# Antibody recognition of an Aliamphritea STAS domain

A tryptophan, one residue from the end of the chain, marks this site on the STAS domain-containing protein from Aliamphritea. The site also takes in a tyrosine, polar loops and several acidic side chains.

Target sequence: MAPFSCKPEAPDTLLLSGDLIFATAEHARQVTEARLAERTGRVVMDFSEISRVDSSALAFWLSCQRLAERNSLSLEAYNFPDEMVQMAELVGLSSSRIWK

Starting antibody Fv: VH: EVQLQQSGPELVKPGASVKISCKASGYIFEFYNMNWMKQSPEKSLEWIGEIRPPADKTTDNQKFKAKATLTVDKSSSTAYMQLKSLTSEDSAVYYCARSSNTYWGQGTSVTVSS VL: DIVLTQSPASLAVSLGQRATISCRASESINEERILQKQWYQQKPGQPPKVLIYAISNLGSGVPARFSGSGSGTDFSLNIHPVEEDDIAMYFCQQRRGGISTFGGGTKLEIK

The two are predicted to dock like this:
């Protein structure tokens, strides 16, 4: 199990790494929401170093989107693992909508 | 189906430049990084660099920084790599691959001959 | 840059036996970095194909006779039982902070 990390990569970009699964999801949510609370405007969440995912990853992303809406952030995702895209499609979420 | 279609083989003279294309389909182009790799007959795979569309972030292997320039054209969903000041050491097969490297182009052979 | 030392450079194995290919990173990689370690198979005239991602997860359509393991600076690819179709080049790869490096490759042959 790889620990979850969320770190600034560039002024508007948060780099996610590690596992985003049931065992890591609560920690991932806590640290990521803290990072989002520091920000205004456009935020990009880069999933390129995320490894294992399960349905918790989709719930995590949707929780981030709800926070962004409450705080008027423009939130975008990059490099979703294929498994996340597949799970989103399976539950009827549009690929383009889940990215923003 | 994710597909990466690369431009065809190049035969060029030393000192020239070449621009390799990698046309993507089957996914939303601007949401994934594009990687480029070199494979020569005598050497293993080498990572050249990575570009995030719409060309607002690149990460380069320092070895190739002066050799290769990475660009994208979002309107055509195409990534490009330009190689310049070519020598015989640049003769290789070059690949593009979408981030996490699950999907690869078919490769572009570049031959530099005098 | 992190140098990956892959061994052996070539390997001849009898059909049905076990093949093990090793990859060692030149620097200590935090536990959070080992997630980006992959193994590739490449047959002549083809691009590399992902076999193993994130140390031990099988790629799509990859037979269960392939397995990956590792900890710290060391990770390995295991093939058991070896079949004729496994004649190929094998590469390890790591990525940390957007920078990728590959191992030198291992040629697998049937004895």
């Amino acid at each position: 199990m790889a620990p979850f990390s969320c770190k600034p990569e560039a002024p508007d970009t948060l780099l996610l790494s590690g596992d985003l699964i049931f065992a890591t999801a609560e920690h991932a949510r806590q640290v990521t929401e803290a990072r989002l609370a520091e920000r205004t405007g456009r935020v990009v969440m880069d999933f390129s170093e995320i490894s294992r995912v399960d349905s918790s990853a989709l719930a995590f992303w949707l929780s981030c989107q709800r926070l962004a809406e409450r705080n008027s952030l423009s939130l975008e995702a990059y490099n979703f693992p294929d498994e996340m895209v597949q799970m989103a499609e399976l539950v009827g979420l549009s690929s383009s909508r889940i990215w923003k | 189906e994710v597909q990466l279609q690369q431009s065809g083989p190049e035969l060029v003279k030393p000192g020239a430049s070449v621009k390799i294309s990698c046309k993507a389909s089957g996914y939303i182009f601007e949401f994934y990084n594009m990687n480029w790799m070199k494979q020569s007959p005598e050497k293993s795979l080498e990572w050249i660099g990575e570009i995030r569309p719409p060309a607002d972030k690149t990460t380069d292997n320092q070895k190739f920084k002066a050799k290769a320039t990475l660009t994208v054209d979002k309107s055509s969903s195409t990534a490009y790599m330009q190689l310049k000041s070519l020598t015989s050491e640049d003769s290789a097969v070059y690949y593009c691959a979408r981030s996490s490297n699950t999907y690869w182009g078919q490769g572009t052979s570049v031959t530099v001959s005098s | 840059d992190i140098v990956l030392t892959q061994s052996p450079a070539s390997l001849a194995v009898s059909l049905g036996q076990r093949a093990t290919i090793s990859c060692r990173a030149s620097e200590s990689i935090n536990e959070e970095r080992i997630l980006q370690k992959q193994w590739y198979q490449q047959k002549p005239g083809q691009p590399p194909k992902v076999l193993i991602y994130a140390i031990s997860n099988l790629g799509s359509g990859v037979p269960a006779r392939f397995s990956g393991s590792g900890s710290g600076t060391d990770f390995s690819l295991n093939i058991h039982p070896v079949e004729e179709d496994d004649i190929a080049m094998y590469f390890c790869q790591q990525r940390r902070g957007g920078i990728s490096t590959f191992g030198g490759g291992t040629k697998l042959e049937i004895k």

All structures and changes in binding described here are computed predictions, not measurements. Binder residues carry the prefix VH or VL and are numbered sequentially along each chain; unprefixed residues are the target's. Each trial edits the reference, the best design so far, and only improvements are carried forward.

## Trial 1: VL p.Ala54Tyr

Tyrosine replaces VL Ala54 in CDR-L2, which grazes Ser51. For binding to the target, the edit is predicted to be inconsequential. The ring lies against Ala2 and Ser51, and the hydroxyl bonds to the Ala2 backbone. A lost hydrogen bond between VH Asn33 and Asn79 may offset these gains.

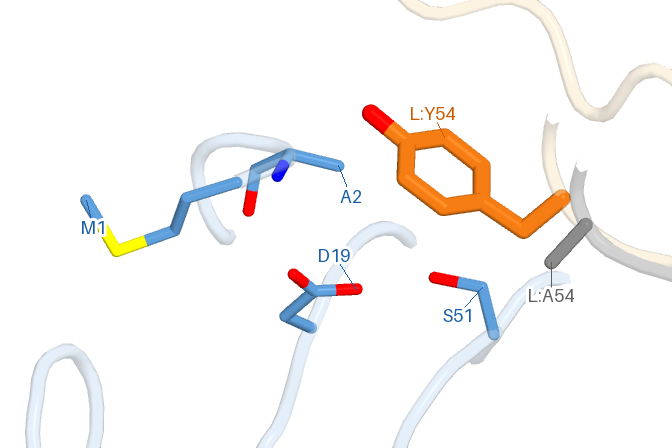
VL p.Ala54Tyr near Ala2 and Ser51, with the old side chain gray, the new orange and target residues blue. These views use one predicted model apiece and draw its polar contacts as dashes; the description keeps to bonds found in a majority of the models.

## Trial 2: VL p.Gly98Arg

VL Gly98 in CDR-L3, whose backbone hydrogen-bonds to Glu49, becomes arginine. With this edit, the modelled hold on the target tightens, giving a new reference. Arginine keeps that bond, adds one to Ser48 and forms salt bridges with Glu9 and Asp46. Charge pairing plausibly helps in this background, though contacts also change elsewhere.

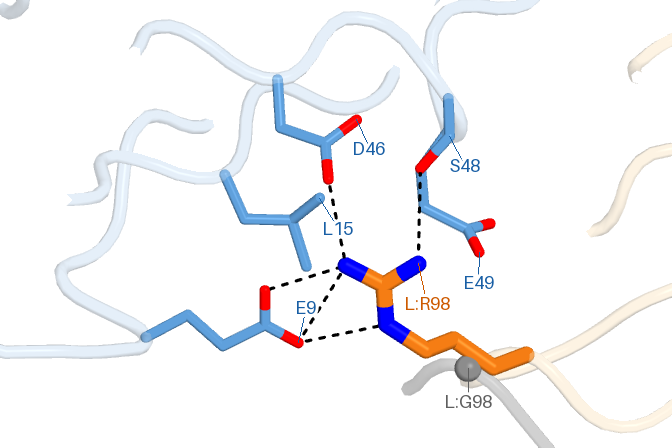
VL p.Gly98Arg near Glu9, Asp46, Ser48 and Glu49.

## Trial 3: VH p.Phe31Asn

VH Phe31 in CDR-H1 rests on Tyr78 and Trp99 and shares a backbone hydrogen bond with Asn79. Should the binder carry asparagine here, its predicted affinity will fall. The backbone bond and Trp99 contact survive, but the position loses Tyr78. A small amide probably covers this aromatic surface less well.

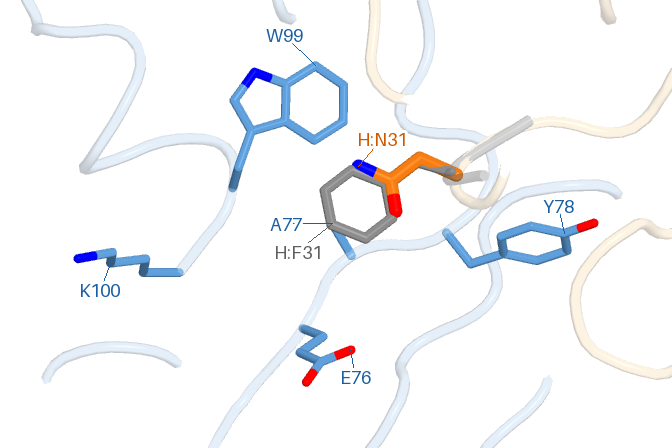
VH p.Phe31Asn near Tyr78 and Trp99.

## Trial 4: VH p.Pro54Leu

Leucine replaces VH Pro54, which meets Tyr78 from CDR-H2. The computed binding outlook is likely negative. Leucine also meets Tyr78, so contacts do not explain the loss; proline's rigidity may support the loop.

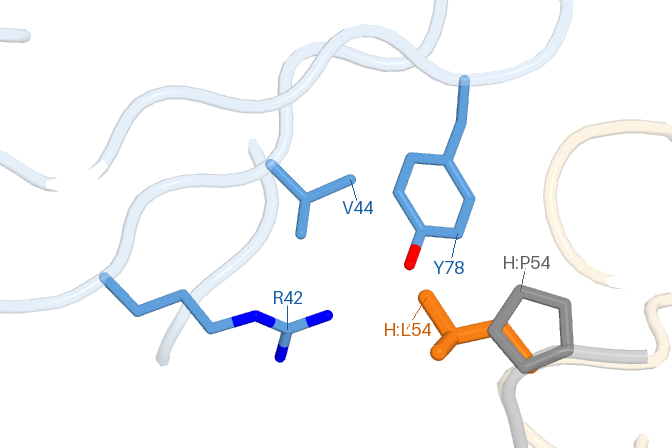
VH p.Pro54Leu near Arg42, Val44 and Tyr78.

## Trial 5: VH p.Phe31Ile + VL p.Arg98Ser

VH Phe31, against Tyr78 and Trp99, becomes isoleucine, while VL Arg98, bonded to Glu9, Asp46, Ser48 and Glu49, becomes serine. This binder is predicted to bind more loosely. Isoleucine keeps both aromatic partners, but serine makes no lasting contact, and VL Arg95 loses its salt bridge to Glu49. These polar losses may contribute, but neither edit is isolated.

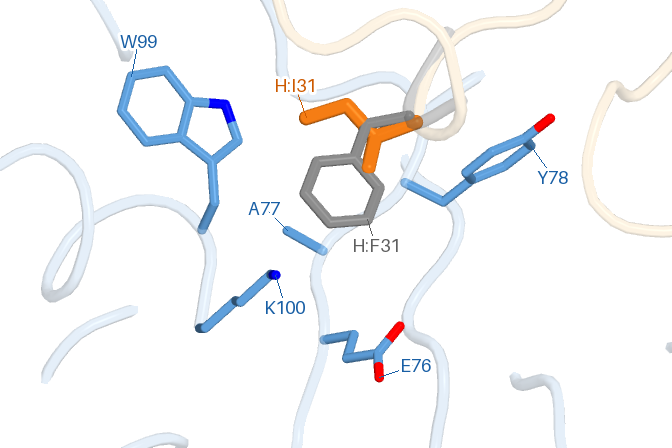
VH p.Phe31Ile near Glu76, Tyr78 and Trp99.

## Trial 6: VH p.Ser99Tyr

Tyrosine replaces VH Ser99 in CDR-H3, a hydrogen-bond partner of Asn79. For predicted binding, the edit is beneficial, and it joins the reference. The ring lies against Ser48 and Asn79 while its hydroxyl reaches the Ser48 backbone. Spanning two target loops probably accounts for the gain.

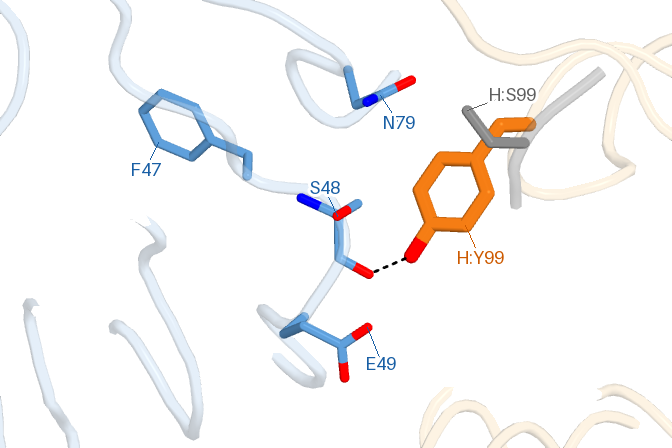
VH p.Ser99Tyr near Ser48 and Asn79.

## Trial 7: VH p.Tyr27Lys + VH p.Ile28Gln

In CDR-H1, VH Tyr27 brushes Trp99 and VH Ile28 leans on it. With lysine and glutamine in their places, the modelled hold loosens greatly. Glutamine still meets Trp99, lysine only skims Val85, and VH Tyr99 loses its bond to Ser48. Flexible polar side chains may shelter the tryptophan poorly or unsettle the loop.

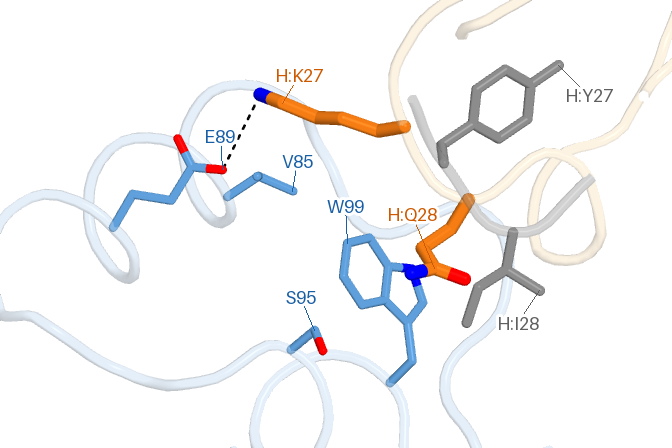
VH p.Tyr27Lys + VH p.Ile28Gln near Val85 and Trp99.

## Trial 8: VL p.Arg95Pro

VL Arg95 in CDR-L3 forms a salt bridge with Glu49. Should the binder carry proline instead, its affinity is expected to fall. Proline finds no steady partner and the binder shifts on the target. The lost charge and constrained backbone probably outweigh a new bridge from VH Arg52 to Asp46.

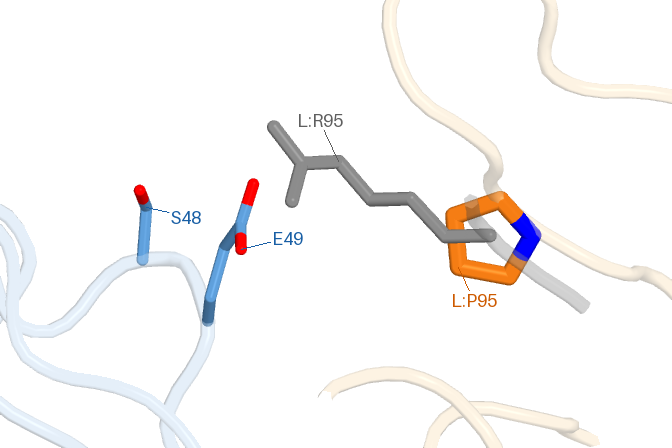
VL p.Arg95Pro near Ser48 and Glu49.

## Trial 9: VH p.Tyr32Phe + VH p.Pro54Leu

VH Tyr32 in CDR-H1 nestles against Asn79, Phe80 and Trp99, hydrogen-bonding to Trp99 and the Phe80 backbone. It becomes phenylalanine, while VH Pro54, on Tyr78, becomes leucine. The computed outlook is strongly negative. Leucine retains Tyr78, but phenylalanine loses both hydrogen bonds and the Phe80 contact. Leucine alone costs less on an earlier reference, which suggests that the hydroxyl matters.

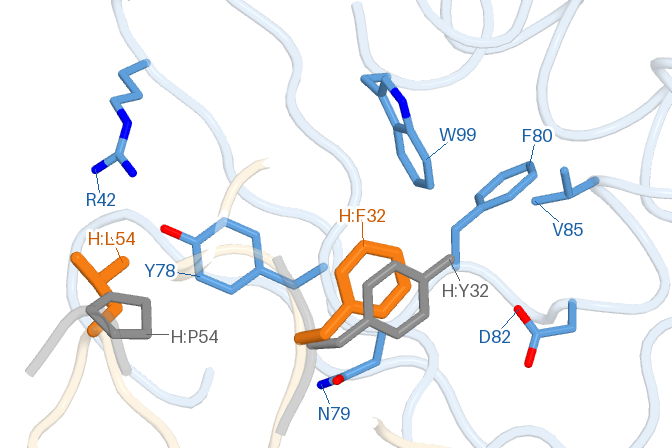
VH p.Tyr32Phe + VH p.Pro54Leu near Tyr78, Asn79, Phe80 and Trp99.

## Trial 10: VL p.Leu35Val + VL p.Ser100Thr

Valine replaces VL Leu35, against Glu49 in CDR-L1, and threonine replaces VL Ser100, a CDR-L3 residue without a steady target partner. This binder is predicted to bind much like the reference. Valine meets Ser51 instead and threonine stays unengaged, so these conservative edits seem merely to redistribute contacts.

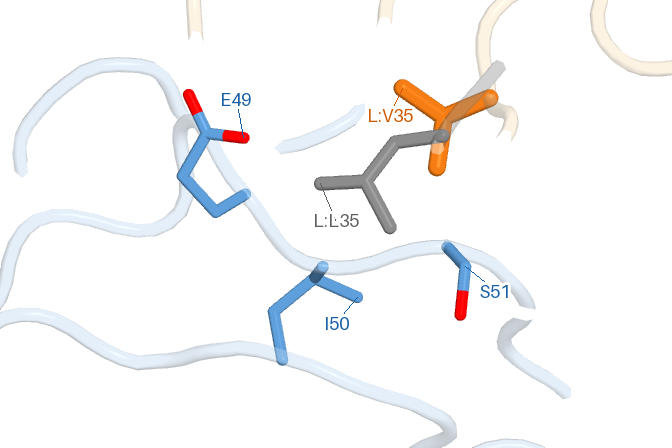
VL p.Leu35Val near Glu49, Ile50 and Ser51.

## Trial 11: VH p.Tyr103Phe + VL p.Arg98Ser

VH Tyr103 in CDR-H3, grazing Asp82, becomes phenylalanine, and VL Arg98, paired with Glu9 and Asp46, becomes serine. For modelled binding, the pair is inconsequential. Phenylalanine still grazes Asp82, both salt bridges vanish, and VH Asn33 moves a hydrogen bond from Asn79 to Tyr78. The bridges appear dispensable or compensated here.

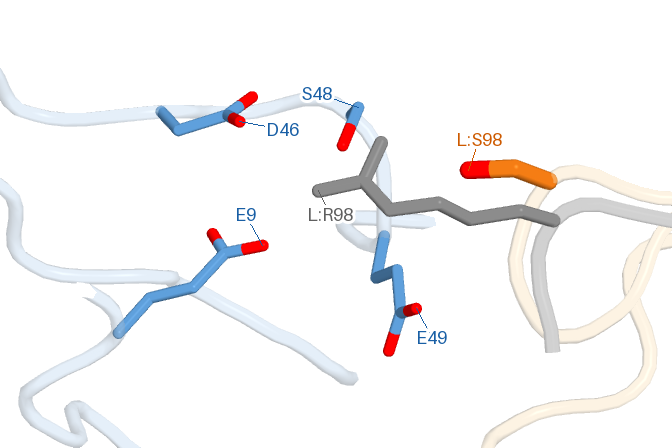
VL p.Arg98Ser near Glu9 and Asp46.

## Trial 12: VH p.Asn33Leu

VH Asn33 in CDR-H1 hydrogen-bonds to Asn79 through both backbone and side chain. With leucine here, the predicted hold loosens. Leucine keeps the backbone bond and rests on Asn79, but nonpolar contact apparently cannot replace the amide's hydrogen bond.

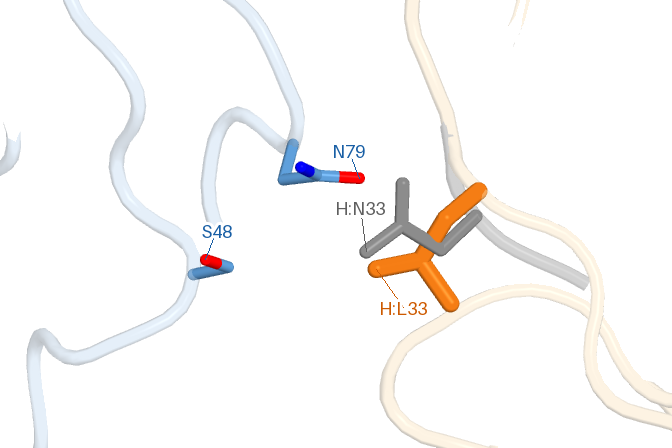
VH p.Asn33Leu near Ser48 and Asn79.

## Trial 13: VL p.Glu32Pro + VL p.Arg98Ser

VL Glu32 in CDR-L1 skims Ala2, and VL Arg98 bridges to Glu9 and Asp46. Should the binder carry proline and serine respectively, its predicted affinity will rise, so both enter the reference. Proline also skims Ala2, serine has no lasting partner, and VH Asn33 trades its side-chain bond to Asn79 for bonds and packing with Tyr78. Trial 11 shows a similar switch without benefit, so contacts leave the gain unexplained. Proline may steady its loop, but it is not tested alone.

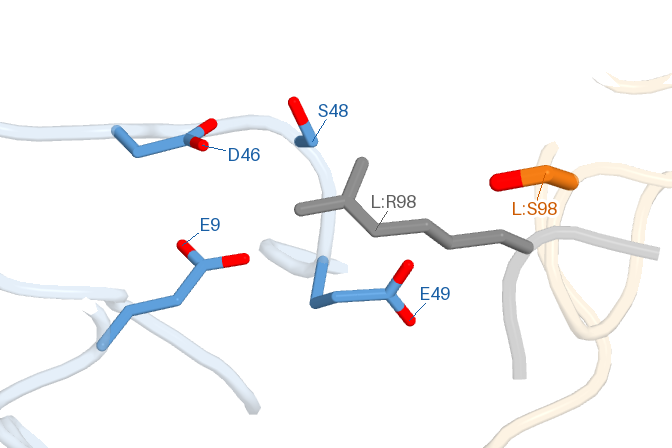
VL p.Arg98Ser near Glu9, Asp46, Ser48 and Glu49.

## Trial 14: VH p.Gly26Pro + VH p.Tyr99Leu

Proline replaces VH Gly26, unengaged in CDR-H1, and leucine replaces VH Tyr99, which links the Ser48 backbone to Asn79. The computed outlook is likely negative. Proline remains unengaged, leucine scarcely reaches either target residue, and the binder shifts, parting the bond between VH Tyr32 and Trp99. Lost reach, a distorted CDR-H1 or both could be responsible.

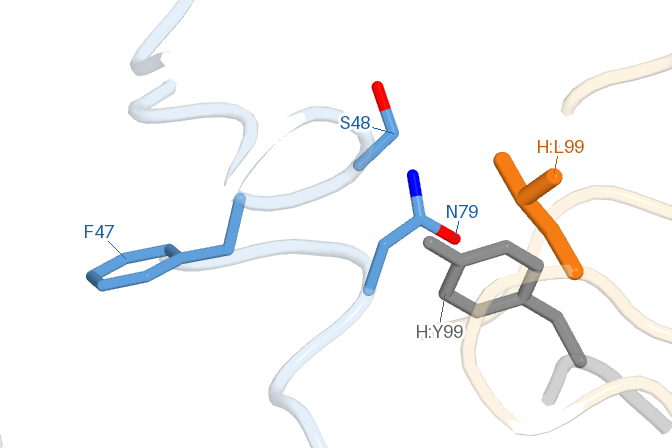
VH p.Tyr99Leu near Phe47, Ser48 and Asn79.

## Trial 15: VH p.Phe31Ile + VH p.Asn33Tyr

VH Phe31, now against Glu76 and Trp99, becomes isoleucine, and VH Asn33, bonded to Tyr78 and Asn79, becomes tyrosine. This binder is predicted to bind far more loosely. Isoleucine exchanges Glu76 for Tyr78, while the new tyrosine gives up Tyr78, bonds to Asp46 and lies against Ser48 and Asn79. Together they probably spoil the loop's fit along the target strand.

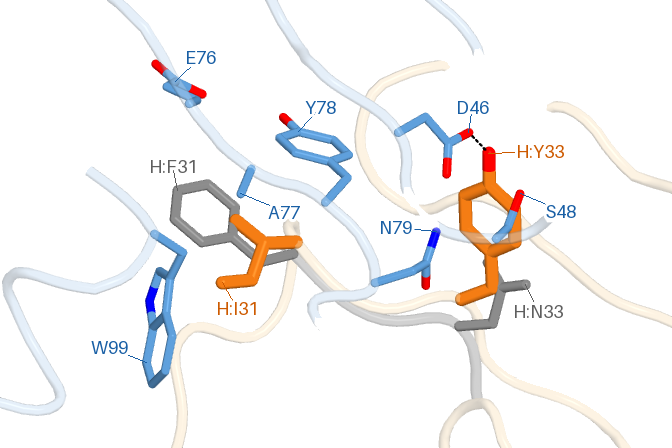
VH p.Phe31Ile + VH p.Asn33Tyr near Asp46, Glu76, Tyr78, Asn79 and Trp99.

## Trial 16: VH p.Phe31Leu + VH p.Arg52Val

Leucine replaces VH Phe31, on Glu76 and Trp99, and valine replaces VH Arg52 in CDR-H2, which pairs with Asp46 and leans on Tyr78. For predicted binding, the pair is very harmful. Leucine swaps Glu76 for Tyr78, and valine makes no steady contact. The missing salt bridge and altered packing around Tyr78 are plausible causes, though the edits cannot be separated.

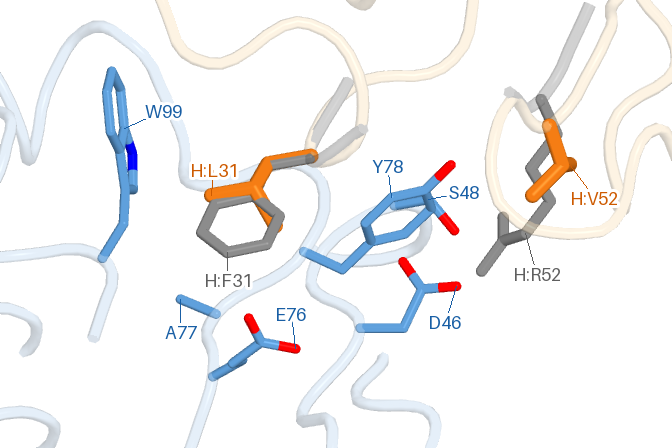
VH p.Phe31Leu + VH p.Arg52Val near Asp46, Glu76, Tyr78 and Trp99.

## The final design and what the target wants

The best design is that of trial 13, which differs from the start by VH p.Ser99Tyr + VL p.Glu32Pro + VL p.Gly98Ser. It is predicted to bind far better than the start, and its interface is modelled with confidence.

Final sequence: VH: EVQLQQSGPELVKPGASVKISCKASGYIFEFYNMNWMKQSPEKSLEWIGEIRPPADKTTDNQKFKAKATLTVDKSSSTAYMQLKSLTSEDSAVYYCARYSNTYWGQGTSVTVSS VL: DIVLTQSPASLAVSLGQRATISCRASESINEPRILQKQWYQQKPGQPPKVLIYAISNLGSGVPARFSGSGSGTDFSLNIHPVEEDDIAMYFCQQRRGSISTFGGGTKLEIK

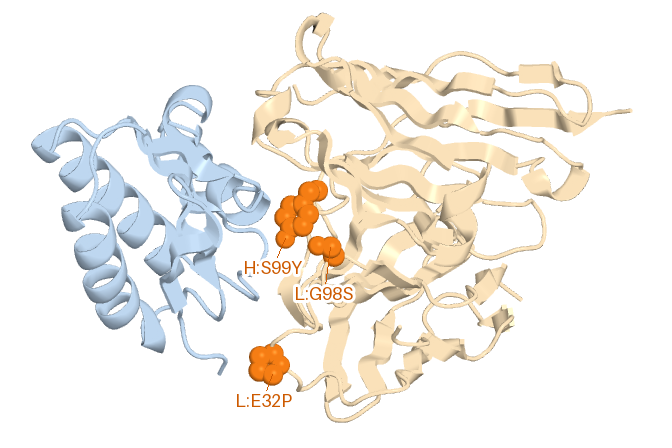
The final complex, with the target pale blue, the binder pale orange and side chains that differ from the start as orange spheres.

The predictions favor an interface centered on CDR-H1. VH Tyr27, VH Ile28 and VH Phe31 supply aromatic or nonpolar cover for Trp99, while the VH Tyr32 hydroxyl and VH Asn33 amide provide hydrogen bonds along Tyr78 to Phe80. They also favor the rigid VH Pro54 beside Tyr78, and VH Tyr99, long enough to span Ser48 and Asn79.

The acidic Asp46 and Glu49 appear well matched by VH Arg52 and VL Arg95. Yet more salt bridges are not always better: VL Pro32 with VL Ser98 is preferred to the design bearing VL Arg98. The predictions discourage polar replacements around Trp99, aliphatic substitutes for the central hydrogen-bonding residues, and proline in place of VL Arg95.